Mutational analysis of a nanobody against a Chlamydiota anti-sigma factor antagonist

The target was an anti-sigma factor antagonist from Chlamydiota, with the sequence: MELREEKSGKAVIFFLKGRLDSTSSPEVEKRILEVIGEAIKHILLDFSALDYISSAGIRILVHCHKELEKKGGEIFLVSVPKPIENVLYITGFLPYFKIFEGKTQALEALSS

The starting nanobody, numbered sequentially along its chain, was: EVQLVESGGGLVQAGGSLRLSCVASGIDEDDDVMAWYRQPPGNERDWVATIFDEVINYADSVKGRFTVSRDNAKNTLYLQMNSLEPEDTATYYCWDLKNPIWGQGTLVTVSS

Here is the predicted structure of the unmutated complex.
Amino acid sequence: MELREEKSGKAVIFFLKGRLDSTSSPEVEKRILEVIGEAIKHILLDFSALDYISSAGIRILVHCHKELEKKGGEIFLVSVPKPIENVLYITGFLPYFKIFEGKTQALEALSS
Amino acid sequence: EVQLVESGGGLVQAGGSLRLSCVASGIDEDDDVMAWYRQPPGNERDWVATIFDEVINYADSVKGRFTVSRDNAKNTLYLQMNSLEPEDTATYYCWDLKNPIWGQGTLVTVSS
Repeated sequence: MELREEKSGKAVIFFLKGRLDSTSSPEVEKRILEVIGEAIKHILLDFSALDYISSAGIRILVHCHKELEKKGGEIFLVSVPKPIENVLYITGFLPYFKIFEGKTQALEALSS
Repeated sequence: EVQLVESGGGLVQAGGSLRLSCVASGIDEDDDVMAWYRQPPGNERDWVATIFDEVINYADSVKGRFTVSRDNAKNTLYLQMNSLEPEDTATYYCWDLKNPIWGQGTLVTVSS
């Protein structure tokens, strides 16, 4: 698992490469929660290079979503591969997230 | 190596009930997302229900009629199907997220 982040205006974008599973999820969650603690209200998660998500991965996404929602913020998912989107759908968590084709569309949604 | 074996299919009249079984071997603690799919004759596979840890999510077409349960001692996933309709006629498949393989399927035929 590779995790990269960049700041874009008032948003932080995380790029996930590889597998979001029980091994990688704790570090990913820690970094996202640290960004939430820095009063960032808009987080984009780029899934274009994400190969797999387990139940552990789903749990940390839902947890971070709820923590950010408490602060009036929102997590957007960007460039989600079809298999990953399907997992979110069949587990009942797809409605928790807004999904965009790319970061340009997601950033435009923040401006509206 | 993960293997999934479905059973319990058969012919039933509309309004009847069947209980399907999926015996899983080679699964471990990280295999905590499993699902039922069905493939109607001449159609694509459709998602039916997912068990995610203790959480269960159902497709709208089967809510209130179908129930998923798991017996971890027997490594068995169950699908209880009640109030069956002719539109439920399909081959039913078990599916595992971590090792995304299909079982051989079990045919359910619901006669009007």

All structures and outcomes reported here were computed, and remain plausible predictions untested by experiment.

1. The first candidate, F52D+N57T in CDR2, weakened the modelled interaction. Binder F52 had rested against target S55, I58, T91 and F93, while binder N57 had hydrogen-bonded to the target backbone at Y89 and I90. The candidate could not be placed reliably. A charge in a largely nonpolar patch and a shorter side chain at 57 were both possible causes, and the starting sequence remained the working design.

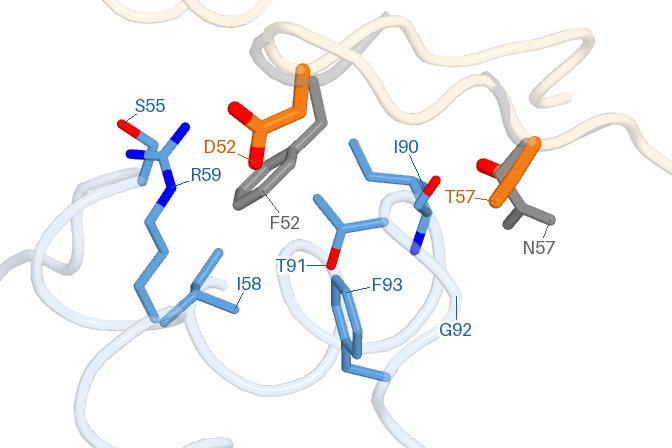
F52D+N57T laid onto the earlier pose near target I58, I90, T91 and F93, with old side chains gray, new ones orange and target residues blue. Each close-up shows one of several predicted models, with close polar atoms joined by dashes; the discussion ignores those that don't recur across predictions.

2. With V55I+L97Y, the modelled interaction grew stronger. In CDR3, Y97 kept the leucine's contacts with target Y52 and V87 and added a hydrogen bond to the target's I53 backbone. In CDR2, I55 just reached target F93, where valine had made no consistent contact. Either gain could have contributed, and both mutations entered the working design.

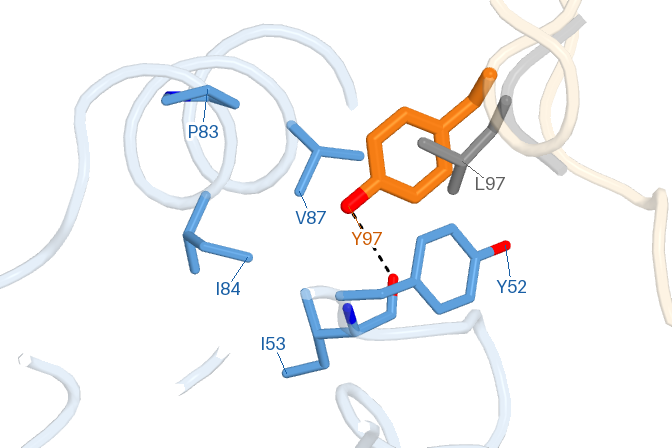
L97Y beside target Y52, I53 and V87.

3. N57T+Y97F made the modelled interaction much weaker, and no dependable pose emerged. Binder N57 had bonded to the backbone of target I90, and Y97 to that of target I53. Shortening the first side chain and removing the hydroxyl from the second may have cost both anchors at once. The pair was discarded.

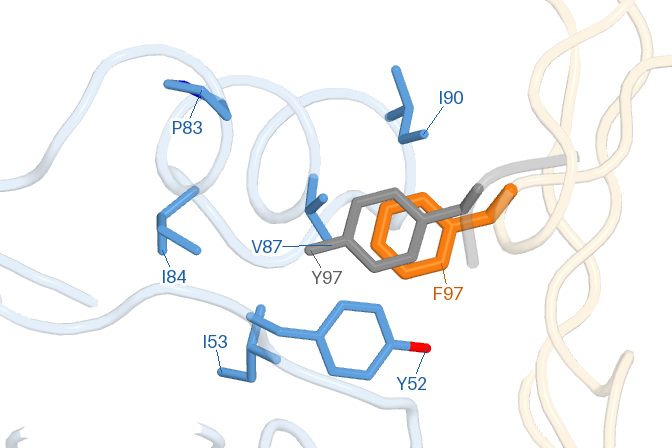
Y97F near target Y52, I53 and V87.

4. D53W+K98L also weakened the modelled interaction sharply. Binder D53, in CDR2, had formed a salt bridge with target R59, whereas K98, in CDR3, had only brushed target Y52. The candidate's position was uncertain, so the cause could only be inferred: tryptophan removed a complementary charge and added considerable bulk. Neither mutation was kept.

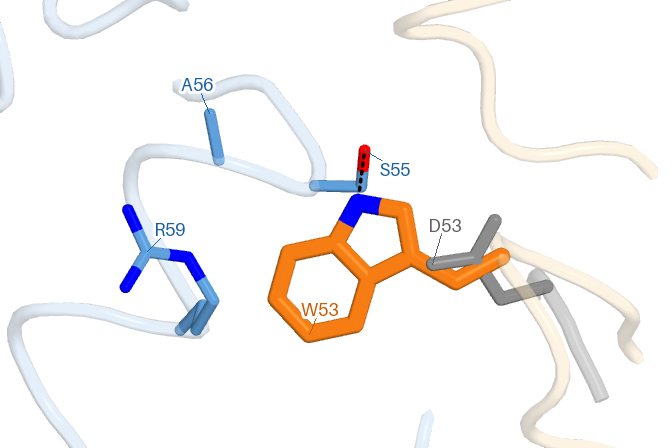
D53W beside target S55, A56 and R59.

5. For D30N+T50V+F52I, the modelled interaction was far weaker, with no trustworthy arrangement of the complex. Valine lacked the hydroxyl through which binder T50 had bonded to the target's I90 backbone, and isoleucine lacked the broad ring that F52 had set against target I58 and F93. These CDR2 changes seemed likelier causes than D30N in CDR1, where aspartate had scarcely met target S22. All were dropped.

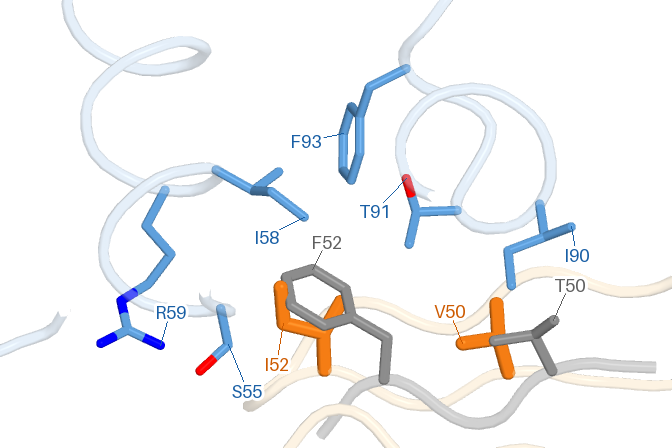
F52I+T50V near target I58, I90, T91 and F93.

6. D30E+Y97F gave a weaker modelled interaction and was rejected. Binder F97 still lay against target Y52 and V87 but could not bond to the I53 backbone, and E30 found no lasting partner. Elsewhere, binder F52 lost target I58, and binder K98 approached the like-charged target R19. The result suggested that the tyrosine hydroxyl was useful in this pose, although D30E may have contributed.

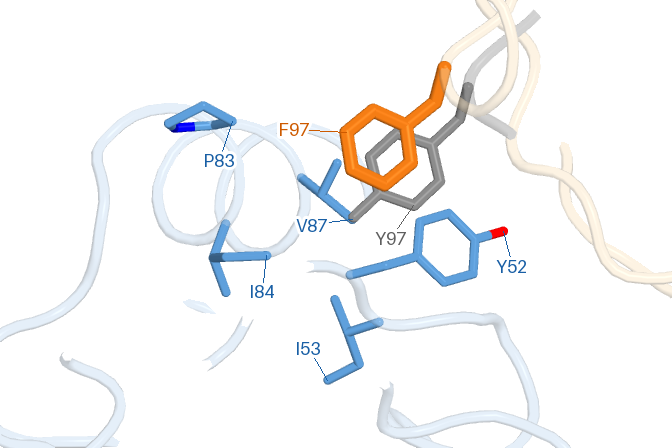
Y97F among target Y52, I53 and V87.

7. V33L, in CDR1, left the modelled interaction essentially unchanged. Valine had grazed target S55, V87 and T91, whereas leucine settled against T91, and binder E54 gained a salt bridge to target R59. These contacts brought no evident benefit, and the working design kept valine.

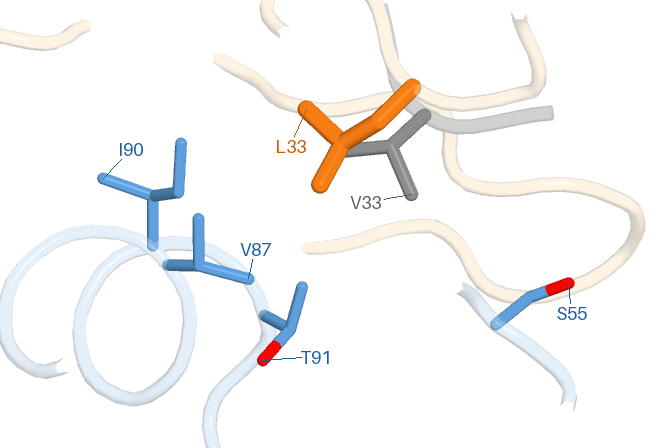
V33L near target S55, V87 and T91.

8. F52V alone greatly weakened the modelled interaction and was not adopted. The phenylalanine had spanned target S55, I58, T91 and F93, and without it no convincing pose was found. With the rest of this sequence unchanged, valine was probably too small to fill that surface.

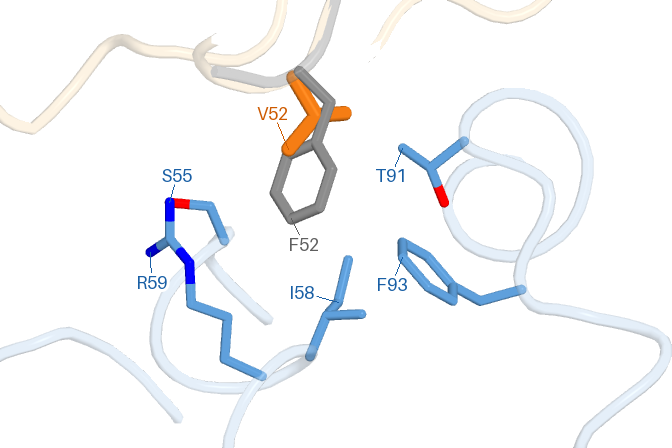
F52V laid onto the earlier pose, facing target S55, I58, T91 and F93.

9. The modelled interaction became weaker with K98H. Histidine lay against target Y52 and hydrogen-bonded to it, where lysine had made only glancing contact. The contacts therefore did not explain the decline, and lysine was retained.

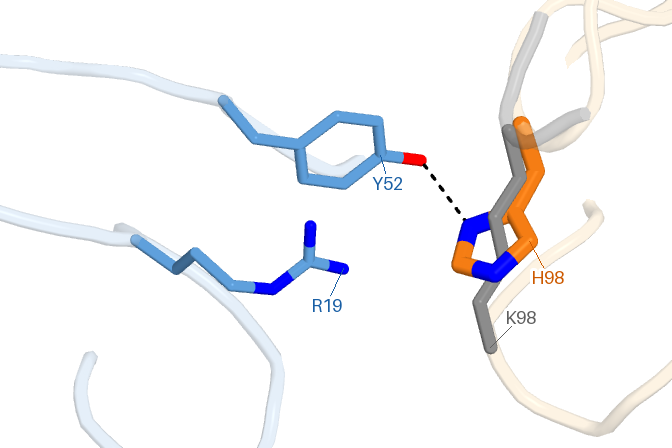
K98H beside target R19 and Y52.

10. F52V+Y97L+K98D strengthened the modelled interaction and became the working design. The nanobody shifted on the target, with V52 now against target R59 and F93, and L97 against V87. Binder D98 hydrogen-bonded to both the side chain and backbone of target S55, which binder V33 also engaged through its own backbone. Binder D31 gained a backbone bond to target R59, while binder D32 lost its bond to S55 and framework W47 left target Y89 and I90. F52V, damaging alone, was thus tolerated in combination, perhaps because D98 anchored a different pose.

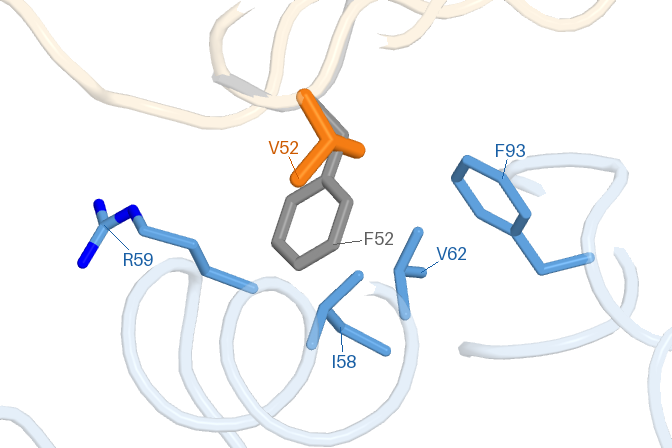
F52V near target I58, R59, V62 and F93, with the earlier binder laid onto the new pose.

11. D31W+D53T+N57R led to a weaker modelled interaction. Binder W31 lost the backbone bond to target R59, and T53 touched that arginine without a salt bridge, although binder D32 formed one instead. R57 preserved the asparagine's bond to the target G92 backbone and its contact with F93, but lost Y96. Binder V33 also lost its bond to target S55. No single cause could be assigned, and the candidate was set aside.

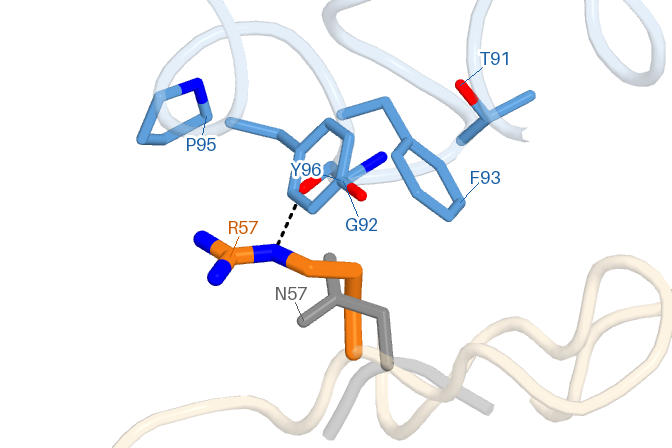
N57R beside target G92, F93 and Y96.

12. A much weaker modelled interaction followed D32S+L97S, and the complex could not be positioned with confidence. Binder D32 had only skimmed target S55 and R59, whereas L97 had made a nonpolar contact with target V87. Replacing that leucine with a small polar residue was the more plausible cause. Neither serine was carried forward.

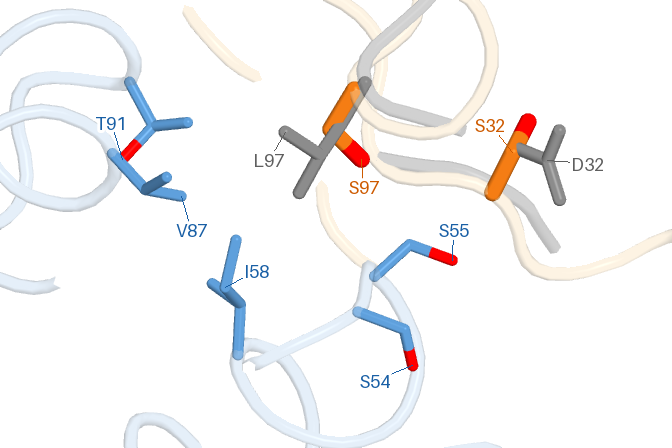
L97S+D32S near target S55, I58 and V87.

13. L97N by itself weakened the modelled interaction markedly. Asparagine lay loosely among target I53, S54, S55, I58, V87 and T91, without leucine's close fit to V87, and binder W95 replaced W47 against target T91. Because the two side chains are similar in size, the result pointed to a need for nonpolar character here. Leucine stayed.

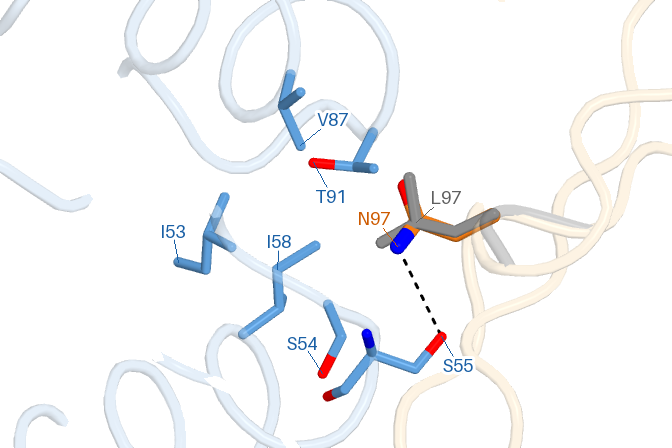
L97N among target I53, S55, I58, V87 and T91.

14. With L97Y+D98S, the modelled interaction was again far weaker. Binder Y97 recovered its bond to the target I53 backbone, but S98 made none of the aspartate's bonds to target S55. The backbone bonds from binder V33 to S55 and from D31 to target R59 also disappeared. Although binder D32 engaged both target residues, this apparently did not compensate, and the working design stood.

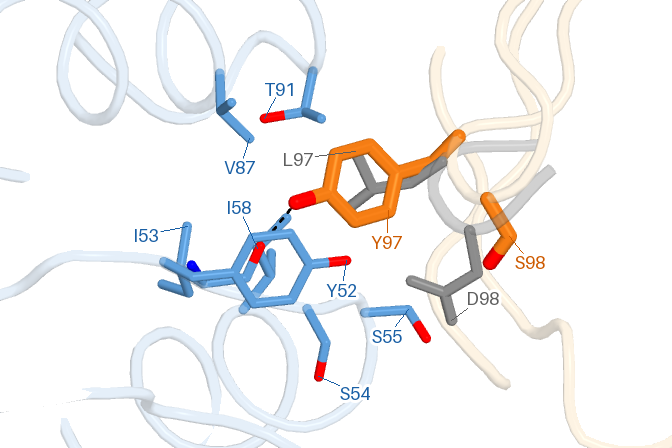
L97Y+D98S near target I53, S54, S55 and V87.

15. D31Y+D53E+L97A substantially weakened the modelled interaction and was discarded. Binder E53 preserved the salt bridge to target R59, but Y31 lost the backbone bond to it. A97 touched target S55 instead of V87, and binder N57 lost target F93. Too little nonpolar bulk at 97 was a reasonable explanation, though it was not isolated.

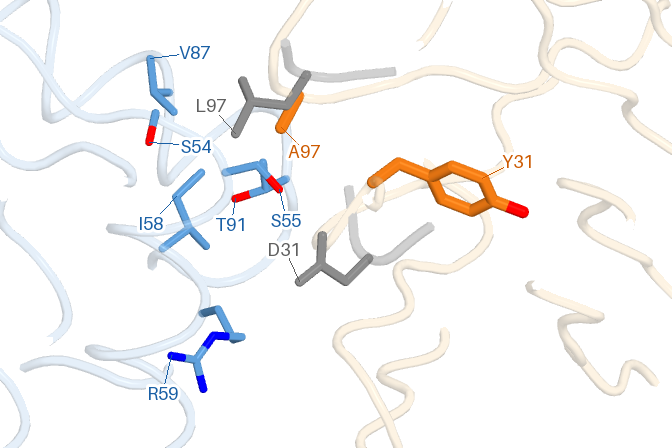
L97A+D31Y near target S55, R59 and V87.

16. V33L, tested in the shifted pose, made the modelled interaction stronger and joined the working design. Leucine kept the backbone bond to target S55 and the contacts with S55 and I58, and extended to T91. Binder I55 also settled against target F93. This fuller packing seemingly outweighed the loss of the D31 backbone bond and D53 salt bridge to target R59. A mutation that had been neutral in candidate 7 was therefore useful in its new surroundings.

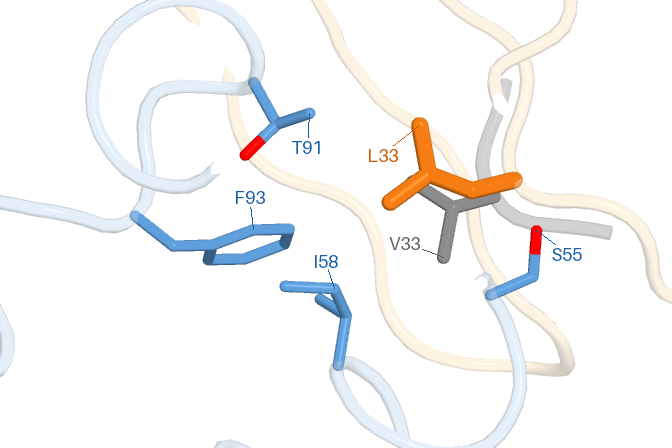
V33L beside target S55, I58, T91 and F93.

17. I55S+L97Y left the modelled interaction much weaker. At binder position 55, serine exchanged nonpolar contacts with target V62 and F93 for a hydrogen bond to target K66. Y97 bonded to the target I53 backbone and lay against S54, S55, I58 and V87, but binder L33 lost its bond to target S55. Lost packing or crowding by tyrosine could have been responsible, and neither mutation was kept.

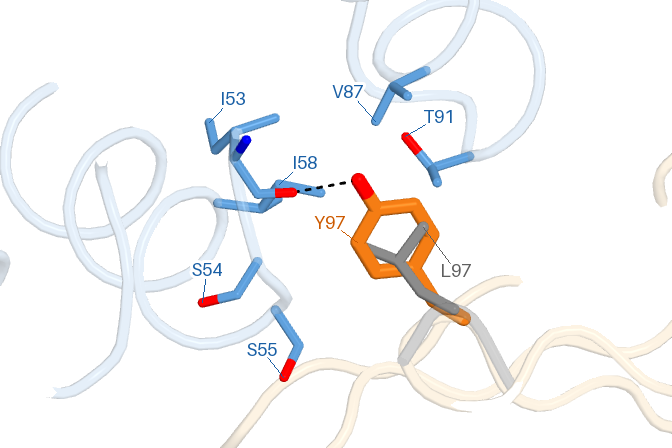
L97Y among target I53, S54, S55, I58 and V87.

18. The single mutation D98T weakened the modelled interaction severely. Threonine made no persistent contact, so the aspartate's bonds to target S55 vanished, as did the backbone bond from binder L33. A new contact between binder L97 and S55 did not make up the loss. As with serine in candidate 14, a hydroxyl seemed unable to replace the carboxylate, and D98 was retained.

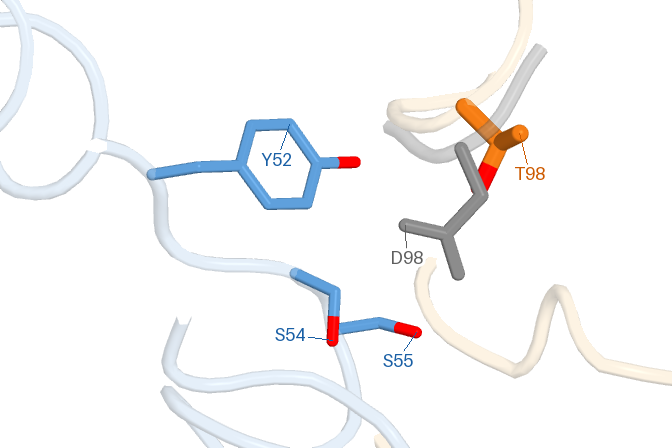
D98T near target Y52, S54 and S55.

19. L33T+N57V produced a far weaker modelled interaction and was rejected. Binder T33 added a side-chain hydrogen bond to target S55 but no longer reached I58 or T91. V57 kept contact with target F93 but lost the asparagine's bonds to the G92 backbone and Y96. Each position thus gave up part of its fit, and their separate effects remained unresolved.

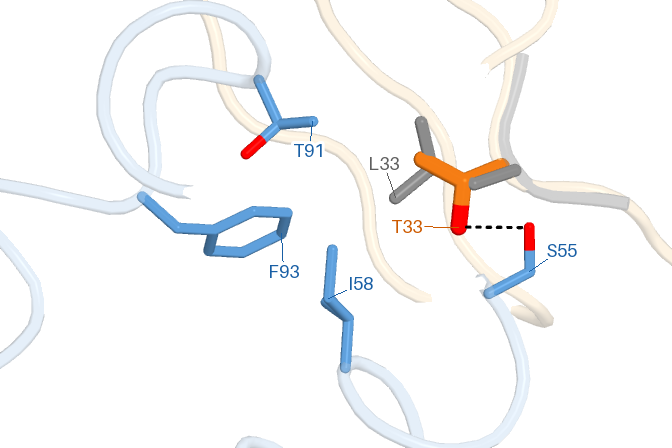
L33T beside target S55, I58 and T91.

The best design was candidate 16, which differed from the start by V33L+F52V+V55I+K98D and had a confidently predicted interface and a far stronger modelled interaction. Its sequence was: EVQLVESGGGLVQAGGSLRLSCVASGIDEDDDLMAWYRQPPGNERDWVATIVDEIINYADSVKGRFTVSRDNAKNTLYLQMNSLEPEDTATYYCWDLDNPIWGQGTLVTVSS

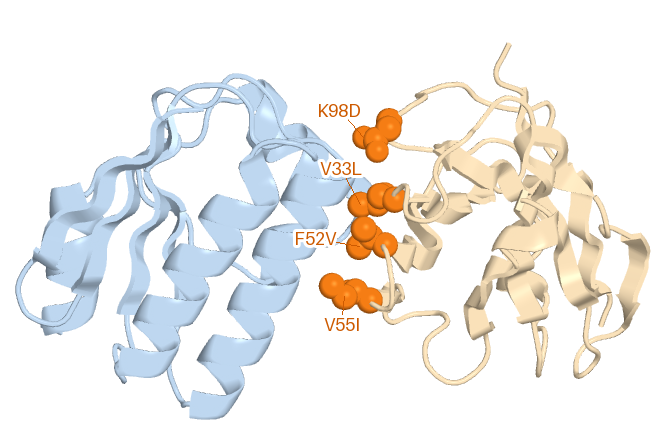
The final complex, with the target pale blue, the binder pale orange and side chains that differ from the start as orange spheres.

The predictions favored a binder that covered the target's nonpolar helical surface and secured its edges with hydrogen bonds. At target S55, they favored aspartate at binder position 98, together with a backbone bond from position 33. Leucine suited position 33, reaching target I58 and T91, and position 97, meeting target V87. Binder V52 and I55 covered target F93, while asparagine at 57 bonded to target G92 and Y96. Binder Y37 and T50 bonded to the target backbone at I90 and T91, with W47 and W95 resting alongside, although these residues were never varied individually.

In the final pose, the predictions disfavored small or polar residues at binder position 97 and hydroxyl side chains in place of D98. Combinations that replaced N57 or put polar residues at 33 or 55 also fared poorly, whereas the D53 salt bridge to target R59 appeared dispensable. Preferences depended on the pose: F52 and Y97 suited the earlier arrangement, while the final one favored V52, L97 and D98 as a set.